The target is a bacterial pyruvate ferredoxin oxidoreductase.

Target sequence: MLELRINGFGGQGSVTLAHLLAQAALENGEQGQALPFFGVERRGAPVRAAVRMSPTTIHAHSQCELPDYVVVMSEKLIGAAVSEGITAIGTVIINAPEAVAVDKHPTWHVDADAMAREAGLFSADGPNINIPLFGAVCRVLNIPQNIMEQTILNKWPGNNGERNLGAAGKAYNTVTQISL

Starting minibinder sequence: GMVEIEDIDELSPYFDEEDLEEMRRNYDRASLHYDAKKDKYYMVVKDQGDRYPYELDSLQDYLNYVKNL

Predicted starting complex, target first:
């Protein structure tokens, strides 16, 4: 079973991102589950969500304490996201304008803010960075691009889906593992 | 089926006023529901125009979630 935690601020769409990933797993012929993260008791803590993926039925309802992957939706959250826990060899996926390495963890980087802005993806809370991040995470998890695209179009048919596809596709094809 | 708990004051036997106020403040983003047949509480999270139901193990889980919003 693969476990992923998403760390973001309110309004960044972390819950929607979790459900997109769970749905992408289902479309890819596996089981996927998106969960609220009831995490550590920290005042001012960011919004969190968890995702589980497995080739077999998922019965777990407890929070994920040591995920295999952590998605960091803002570079301000890197320290908190790592301190909340990750497996020793766990991978970090970071939205930041410039590459940022996390010590002792494989790290992938994408500028989802730039990609959301370029595609004109805005809500009242700012650019919808969760959409390019969905593409980036799918690439890192080796979910096929056509499955990622199908998941988007099933959720948003029409012109909104086409703009989301553009941003997610760009992130899918440009997310980069950081070399030291 | 799940029935929405429209009045957070119904939880006053279990939580102090500070905690109840956290729940009220965030209720529009995460509403609380009860299914009498399953004897289970559910949290319904609203995000980017969609609604996402989650089964809760306890009402403390609901409080912990809304305090982080």
């Amino acid at each position: 079973m693969l476990e992923l935690r998403i760390n973001g601020f309110g309004g960044q769409g972390s819950v929607t991102l979790a459900h997109l990933l769970a749905q992408a797993a289902l479309e890819n012929g596996e089981q996927g589950q998106a969960l609220p993260f009831f995490g550590v008791e920290r005042r001012g803590a960011p919004v969190r969500a968890a995702v589980r993926m497995s080739p077999t039925t998922i019965h777990a309802h407890s929070q994920c304490e040591l995920p295999d992957y952590v998605v960091v939706m803002s570079e301000k959250l890197i320290g908190a996201a790592v301190s909340e826990g990750i497996t020793a060899i766990g991978t970090v996926i970071i939205n930041a304008p410039e590459a940022v390495a996390v010590d002792k963890h494989p790290t992938w980087h994408v500028d989802a803010d730039a990609m959301a802005r370029e595609a004109g993806l805005f809500s009242a809370d700012g650019p919808n960075i969760n959409i390019p991040l969905f593409g980036a995470v799918c690439r890192v998890l080796n979910i096929p691009q056509n499955i990622m695209e199908q998941t988007i179009l099933n959720k948003w048919p029409g012109n909104n889906g086409e703009r989301n596809l553009g941003a997610a596709g760009k992130a899918y094809n440009t997310v980069t593992q950081i070399s030291l | 089926g799940m029935v929405e708990i429209e009045d957070i004051d119904e939880l006053s036997p279990y939580f102090d006023e500070e905690d109840l106020e956290e729940m009220r403040r965030n209720y529009d983003r995460a509403s609380l529901h009860y299914d009498a047949k399953k004897d289970k509480y559910y949290m319904v999270v609203k995000d980017q125009g969609d609604r996402y139901p989650y089964e809760l193990d306890s009402l403390q889980d609901y409080l912990n979630y809304v305090k982080n919003l």

Every structure and effect described here is a model's prediction, plausible but untested by experiment.

Problem 1. What does Asp47Glu/Lys67Arg/Leu69Tyr do to the starting binder?

Solution. Predicted binding is much stronger, and this variant becomes the incumbent, the design to beat. Glu47, on the binder's second strand, keeps aspartate's contacts with target Gly13, Val15 and Thr16 and adds a hydrogen bond to the Val15 backbone, plausibly through its longer reach. Near the binder's C-terminus, Arg67 newly lies against target Arg42, while Tyr69 meets target Gly10 and Arg48 where leucine only grazed Val47. Binder Arg29 also gains a salt bridge to target Asp125. No single change can be credited.

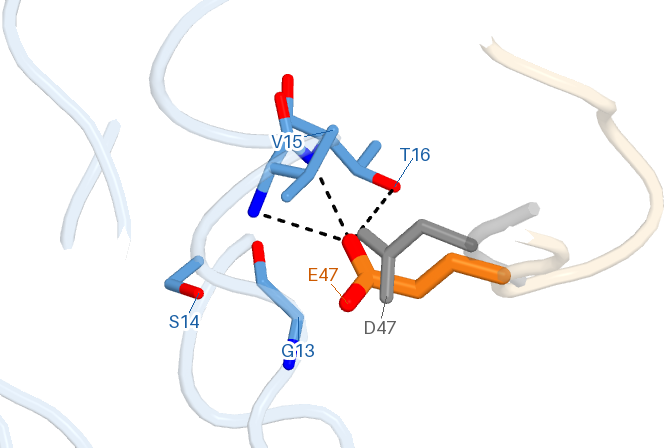
Asp47Glu beside target Gly13, Val15 and Thr16, with the old side chain gray, the new one orange and the target blue. Here and below, any dashes link polar atoms that lie close in one sampled model; a bond that most other predictions lack is treated as absent in the text.

Problem 2. How does Asp19Arg/Met43Arg/Arg67Leu compare with the incumbent?

Solution. It is predicted to destabilize the complex greatly, and the model cannot place the binder reliably. Binder Asp19 had no lasting contact, but Met43 rested on target Pro36 and Phe38, and Arg67 on target Arg42. A charge against that nonpolar proline and phenylalanine is one plausible cost.

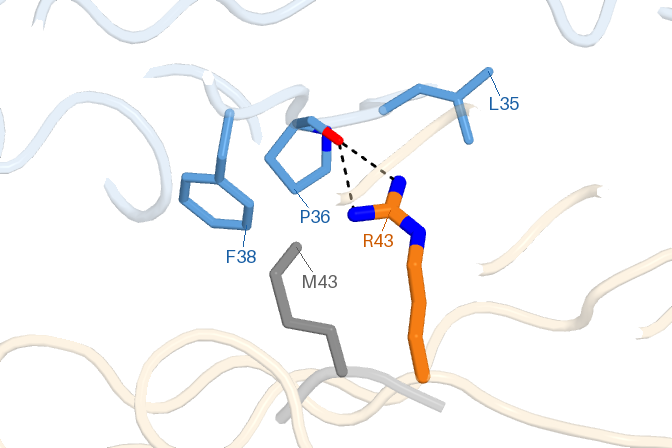
Met43Arg near target Leu35, Pro36 and Phe38.

Problem 3. What follows from Glu47Gln/Gln48Asn/Asn64Thr?

Solution. Predicted affinity is far lower, with no dependable binding mode. Binder Asn64 hardly met the target, so suspicion falls on the other changes. Gln47 removes a charge suited to the backbone NH groups of target Val15 and Thr16, and the shorter Asn48 may fall short of glutamine's hydrogen bond to target Asn130.

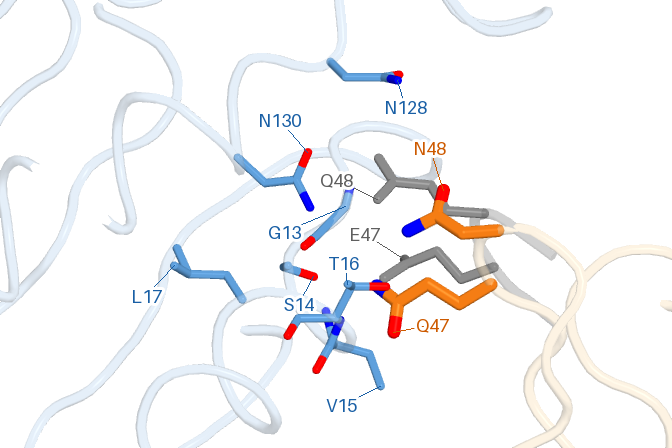
Glu47Gln/Gln48Asn overlaid on the incumbent's pose, near target Val15, Thr16 and Asn130.

Problem 4. What is the effect of Gln48Ile/Tyr65His?

Solution. The pair is predicted to impair binding severely, leaving the binder's position uncertain. Isoleucine's side chain cannot hydrogen-bond to target Asn130 as the binder's loop glutamine did. In the third helix, histidine offers less nonpolar surface than Tyr65 laid against target Phe38 and Arg48. Either could matter.

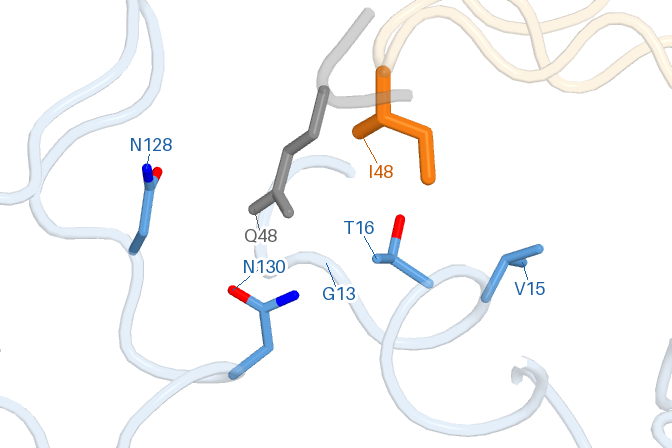
Gln48Ile overlaid on the incumbent's pose, near target Thr16, Asn128 and Asn130.

Problem 5. How does the binder fare with Asp19Glu/Leu56Lys?

Solution. Predicted binding is much weaker. Binder position 19 makes no sustained contact with either acid. Loop residue Leu56 sat against target Phe38, but lysine does not, and binder Asp61 loses that ring too. The likely lesson is that Phe38 prefers a hydrophobic partner here.

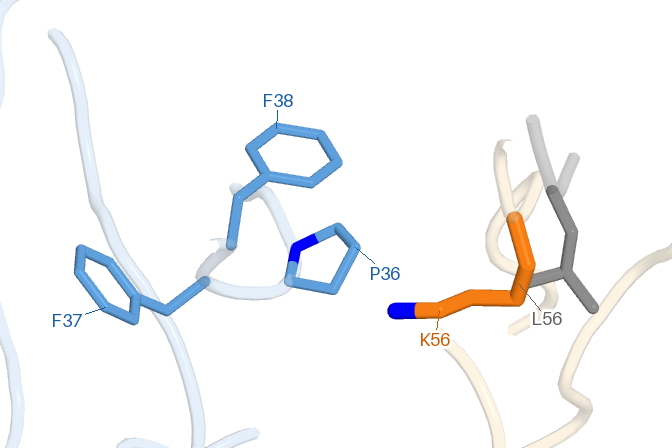
Leu56Lys near target Pro36, Phe37 and Phe38.

Problem 6. What happens with Glu47His/Asp61Leu?

Solution. These changes are predicted to weaken binding sharply, and no convincing arrangement emerges. Histidine is a poor mimic of the carboxylate that bonded to target Val15 and Thr16. Leucine might seem to suit target Phe38, which binder Asp61 touched, but its own effect cannot be separated.

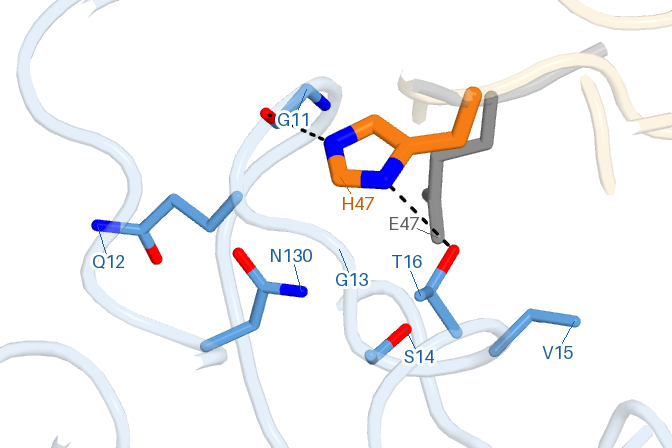
Glu47His near target Gly13, Ser14, Val15 and Thr16.

Problem 7. What does Tyr62Phe/Asn68Asp/Tyr69Val do?

Solution. Predicted affinity is lower. Binder position 62 stays out of steady contact. Asn68 had a backbone hydrogen bond with target Arg48, whereas Asp68 only brushes target Gly10 and Arg42. Val69 loses tyrosine's packing on target Gly10 and Arg48, suggesting that the binder's tip benefits from a large ring.

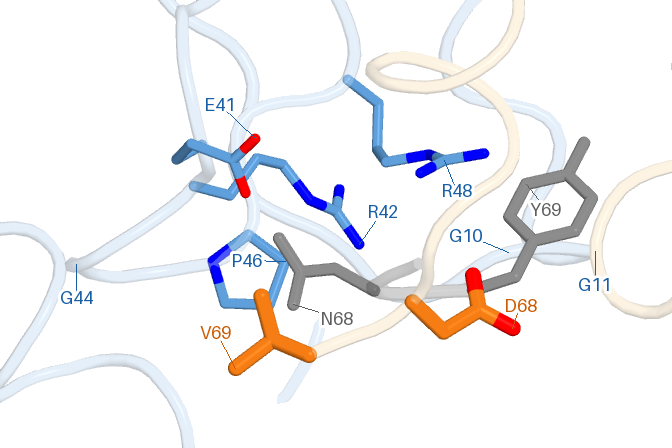
Asn68Asp/Tyr69Val near target Gly10, Arg42 and Arg48.

Problem 8. How does Tyr52Thr/Tyr65Ser/Asn68His measure up?

Solution. It is predicted to destabilize the complex severely, and the docking becomes unreliable. Tyr52, on the binder's third strand, packed against target Val15 and His19 and hydrogen-bonded to Lys155. Binder Tyr65 covered target Phe38 and Arg48. Threonine and serine keep a hydroxyl but probably lack the necessary reach and surface. His68 also replaces a residue bonded to target Arg48.

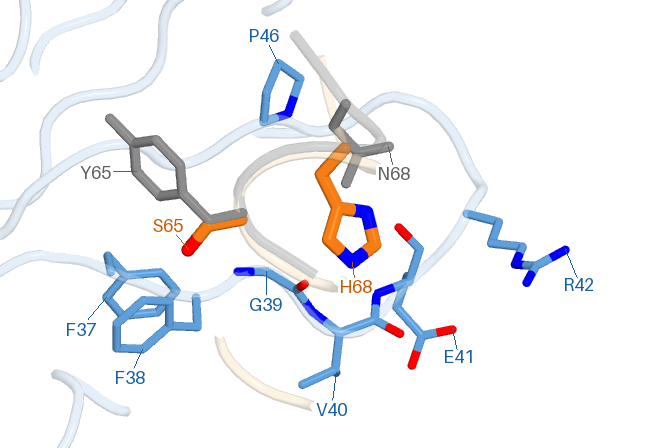
Asn68His/Tyr65Ser overlaid on the incumbent's pose, near target Phe38, Gly39 and Arg42.

Problem 9. What comes of Glu47Asp/Gln48Asn/Tyr65Phe?

Solution. Predicted binding is far weaker, with no trustworthy placement, although each change is conservative. The binder residues bonding to target Val15, Thr16 and Asn130 each lose a methylene, and the ring on target Phe38 loses its hydroxyl. Asp47 did dock in the starting design, so it seems an incomplete explanation. Asn48 is shared with Problem 3, which makes it a suspect.

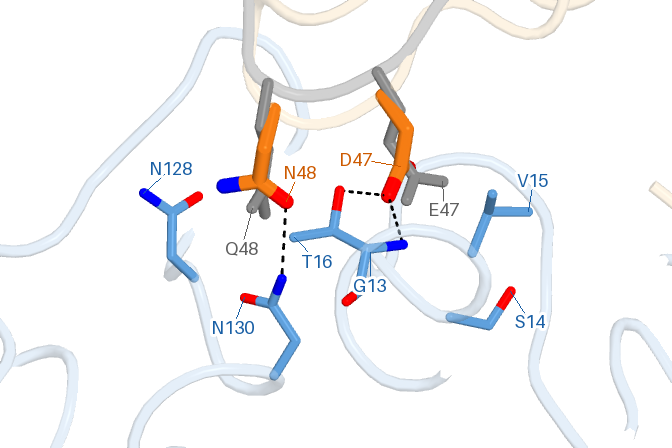
Glu47Asp/Gln48Asn near target Val15, Thr16 and Asn130.

Problem 10. What is the result of Asp19Arg/Leu63Phe?

Solution. The pair is predicted to strengthen binding greatly and joins the incumbent. Neither binder position had a stable contact before. Now Arg19, in the second helix, forms a salt bridge with target Glu41, and Phe63, in the third, lies against the same residue. Binder Asn64 also engages target Gly39, Val40 and Glu41. Opposite charge and added surface probably secure this loop together. Since Arg19 is accommodated here, Met43Arg or Arg67Leu more likely explains Problem 2.

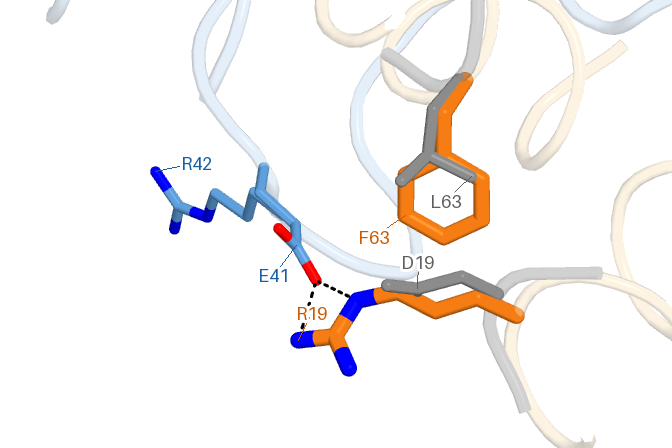
Asp19Arg/Leu63Phe near target Glu41 and Arg42.

Problem 11. How does Glu18Arg/Asp61Glu compare?

Solution. It is predicted to impair binding. Binder Glu61 still touches target Phe38, as aspartate did. However, Glu18 in the second helix had a salt bridge with target Arg43, which arginine cannot make, and binder Asn68 loses target Gly44. The charge reversal is the likelier cause.

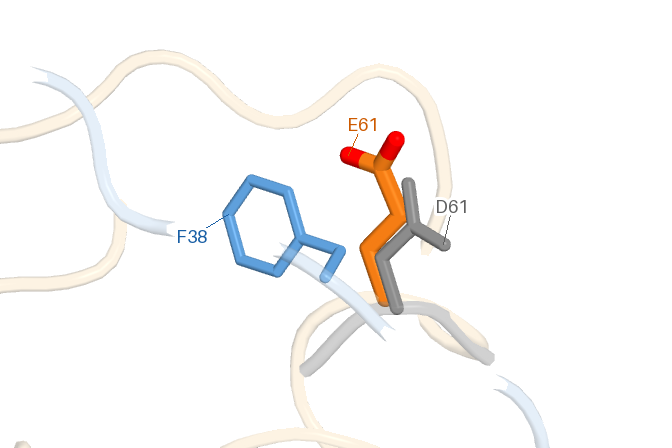
Asp61Glu beside target Phe38.

Problem 12. What does Ala30Val/Pro53Val do?

Solution. Predicted affinity is higher, and both changes are carried forward. Neither binder position touches the target consistently, before or after, though binder Tyr69 gains contact with target Gly11. Direct contacts do not explain the gain. Both sites lie in strands, which valine favors, so a firmer sheet is one possibility.

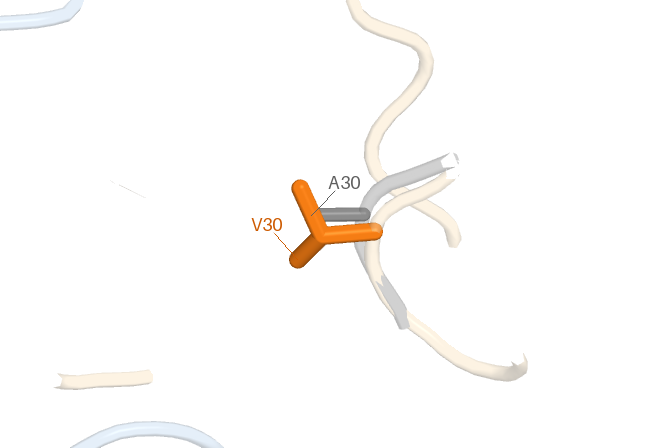
Ala30Val, with no target residue close enough to draw.

Problem 13. What is the effect of Glu22Lys/Glu47Pro?

Solution. Predicted binding is much weaker. Binder Lys22 gives up glutamate's salt bridge to target Arg43. Pro47 only skims target Gly13 and Thr16, losing the hydrogen bonds to Val15 and Thr16, and may also distort its strand. New contacts from binder Gln48, Arg67 and Asn68 apparently cannot compensate.

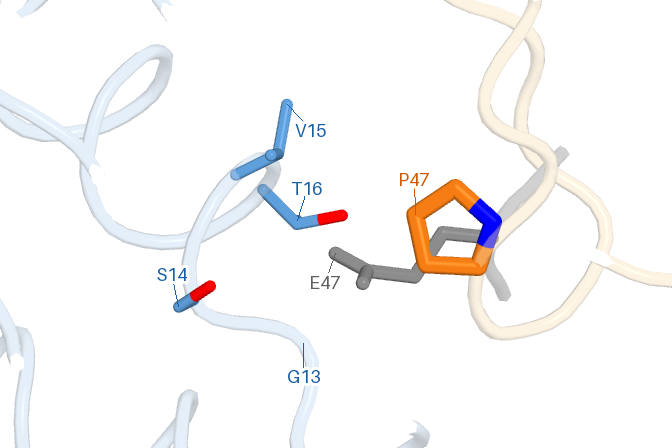
Glu47Pro near target Gly13, Val15 and Thr16.

Problem 14. How does Glu47Lys/Asp61Tyr fare?

Solution. It is predicted to weaken binding drastically, and the model finds no settled position for the binder. Target Val15 and Thr16 lie near the start of a helix, where free backbone NH groups typically favor an anion, so lysine is probably a mismatch. Tyr61 also adds bulk where aspartate met target Phe38, with unknown effect.

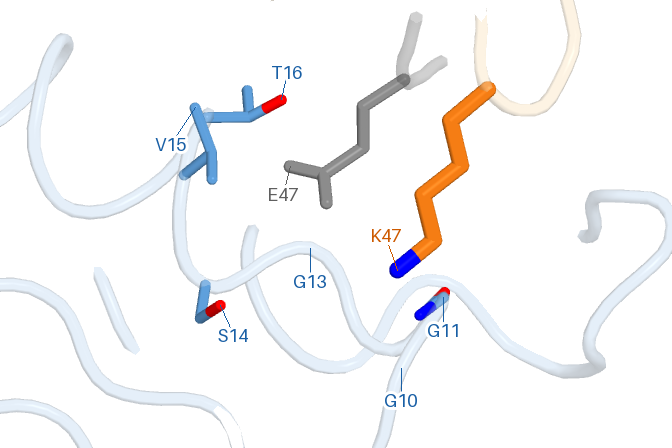
Glu47Lys overlaid on the incumbent's pose, near target Gly13, Val15 and Thr16.

Problem 15. What follows from Glu22Ser/Gln48Leu?

Solution. Predicted affinity is far lower. Binder Ser22 loses the salt bridge to target Arg43. Leu48 trades glutamine's hydrogen bonds with target Asn128 and Asn130 for packing on Thr16 and Trp156, while the binder's third helix sheds contacts with target Val40, Arg42 and Gly44. The new hydrophobic contact seems not to repay these losses.

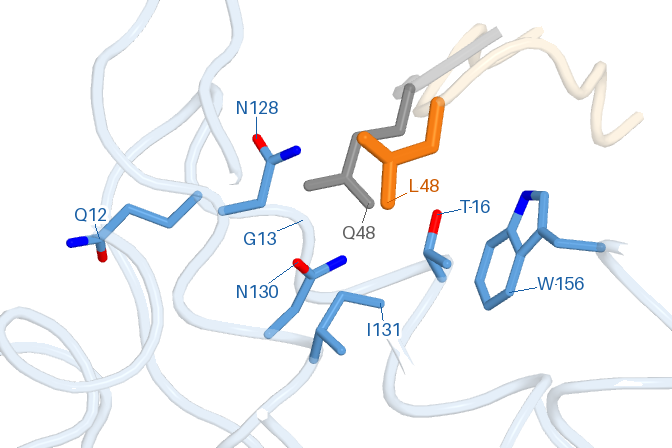
Gln48Leu near target Thr16, Asn128, Asn130 and Trp156.

The best design overall is the variant from Problem 12, which carries Asp19Arg/Ala30Val/Asp47Glu/Pro53Val/Leu63Phe/Lys67Arg/Leu69Tyr. Its interface is modelled with confidence, and its predicted binding is much stronger than the starting binder's.

Final sequence: GMVEIEDIDELSPYFDEERLEEMRRNYDRVSLHYDAKKDKYYMVVKEQGDRYVYELDSLQDYFNYVRNY

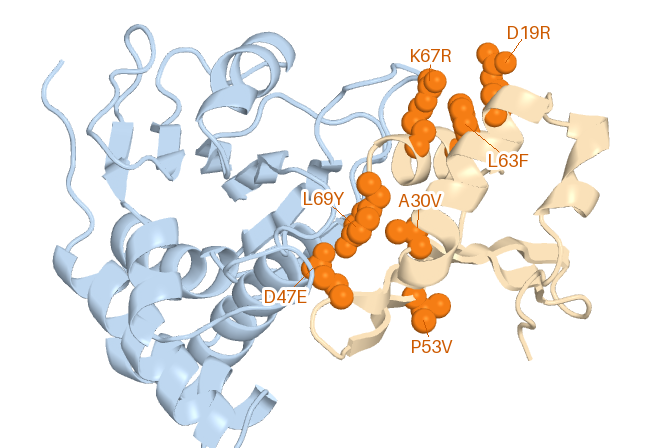
The final complex, with the target pale blue, the binder pale orange and side chains that differ from the start as orange spheres.

Because changes always came in groups, preferences at single positions remain inferences. The predictions favor glutamate at binder position 47, bonding to target Val15 and Thr16, and glutamine at 48, reaching target Asn128 and Asn130. They favor nonpolar or aromatic surface around target Pro36 and Phe38, supplied by binder Met43, Tyr54, Leu56 and Tyr65, with binder Tyr52 against target Val15 and His19 and Tyr69 against target Gly10 and Gly11.

Charges should be complementary: binder Glu18 and Glu22 pair with target Arg43, binder Arg19 and Arg67 with target Glu41, binder Arg29 with target Asp125, and binder Asp50 with target Lys155. Binder Phe63 and Asn64 add contact around target Glu41, and valines at binder positions 30 and 53 may support the sheet. The predictions argue against replacing binder Glu47 or Gln48, putting positive charge at 43 or 56, shrinking the interface tyrosines, or removing the acids that face target Arg43.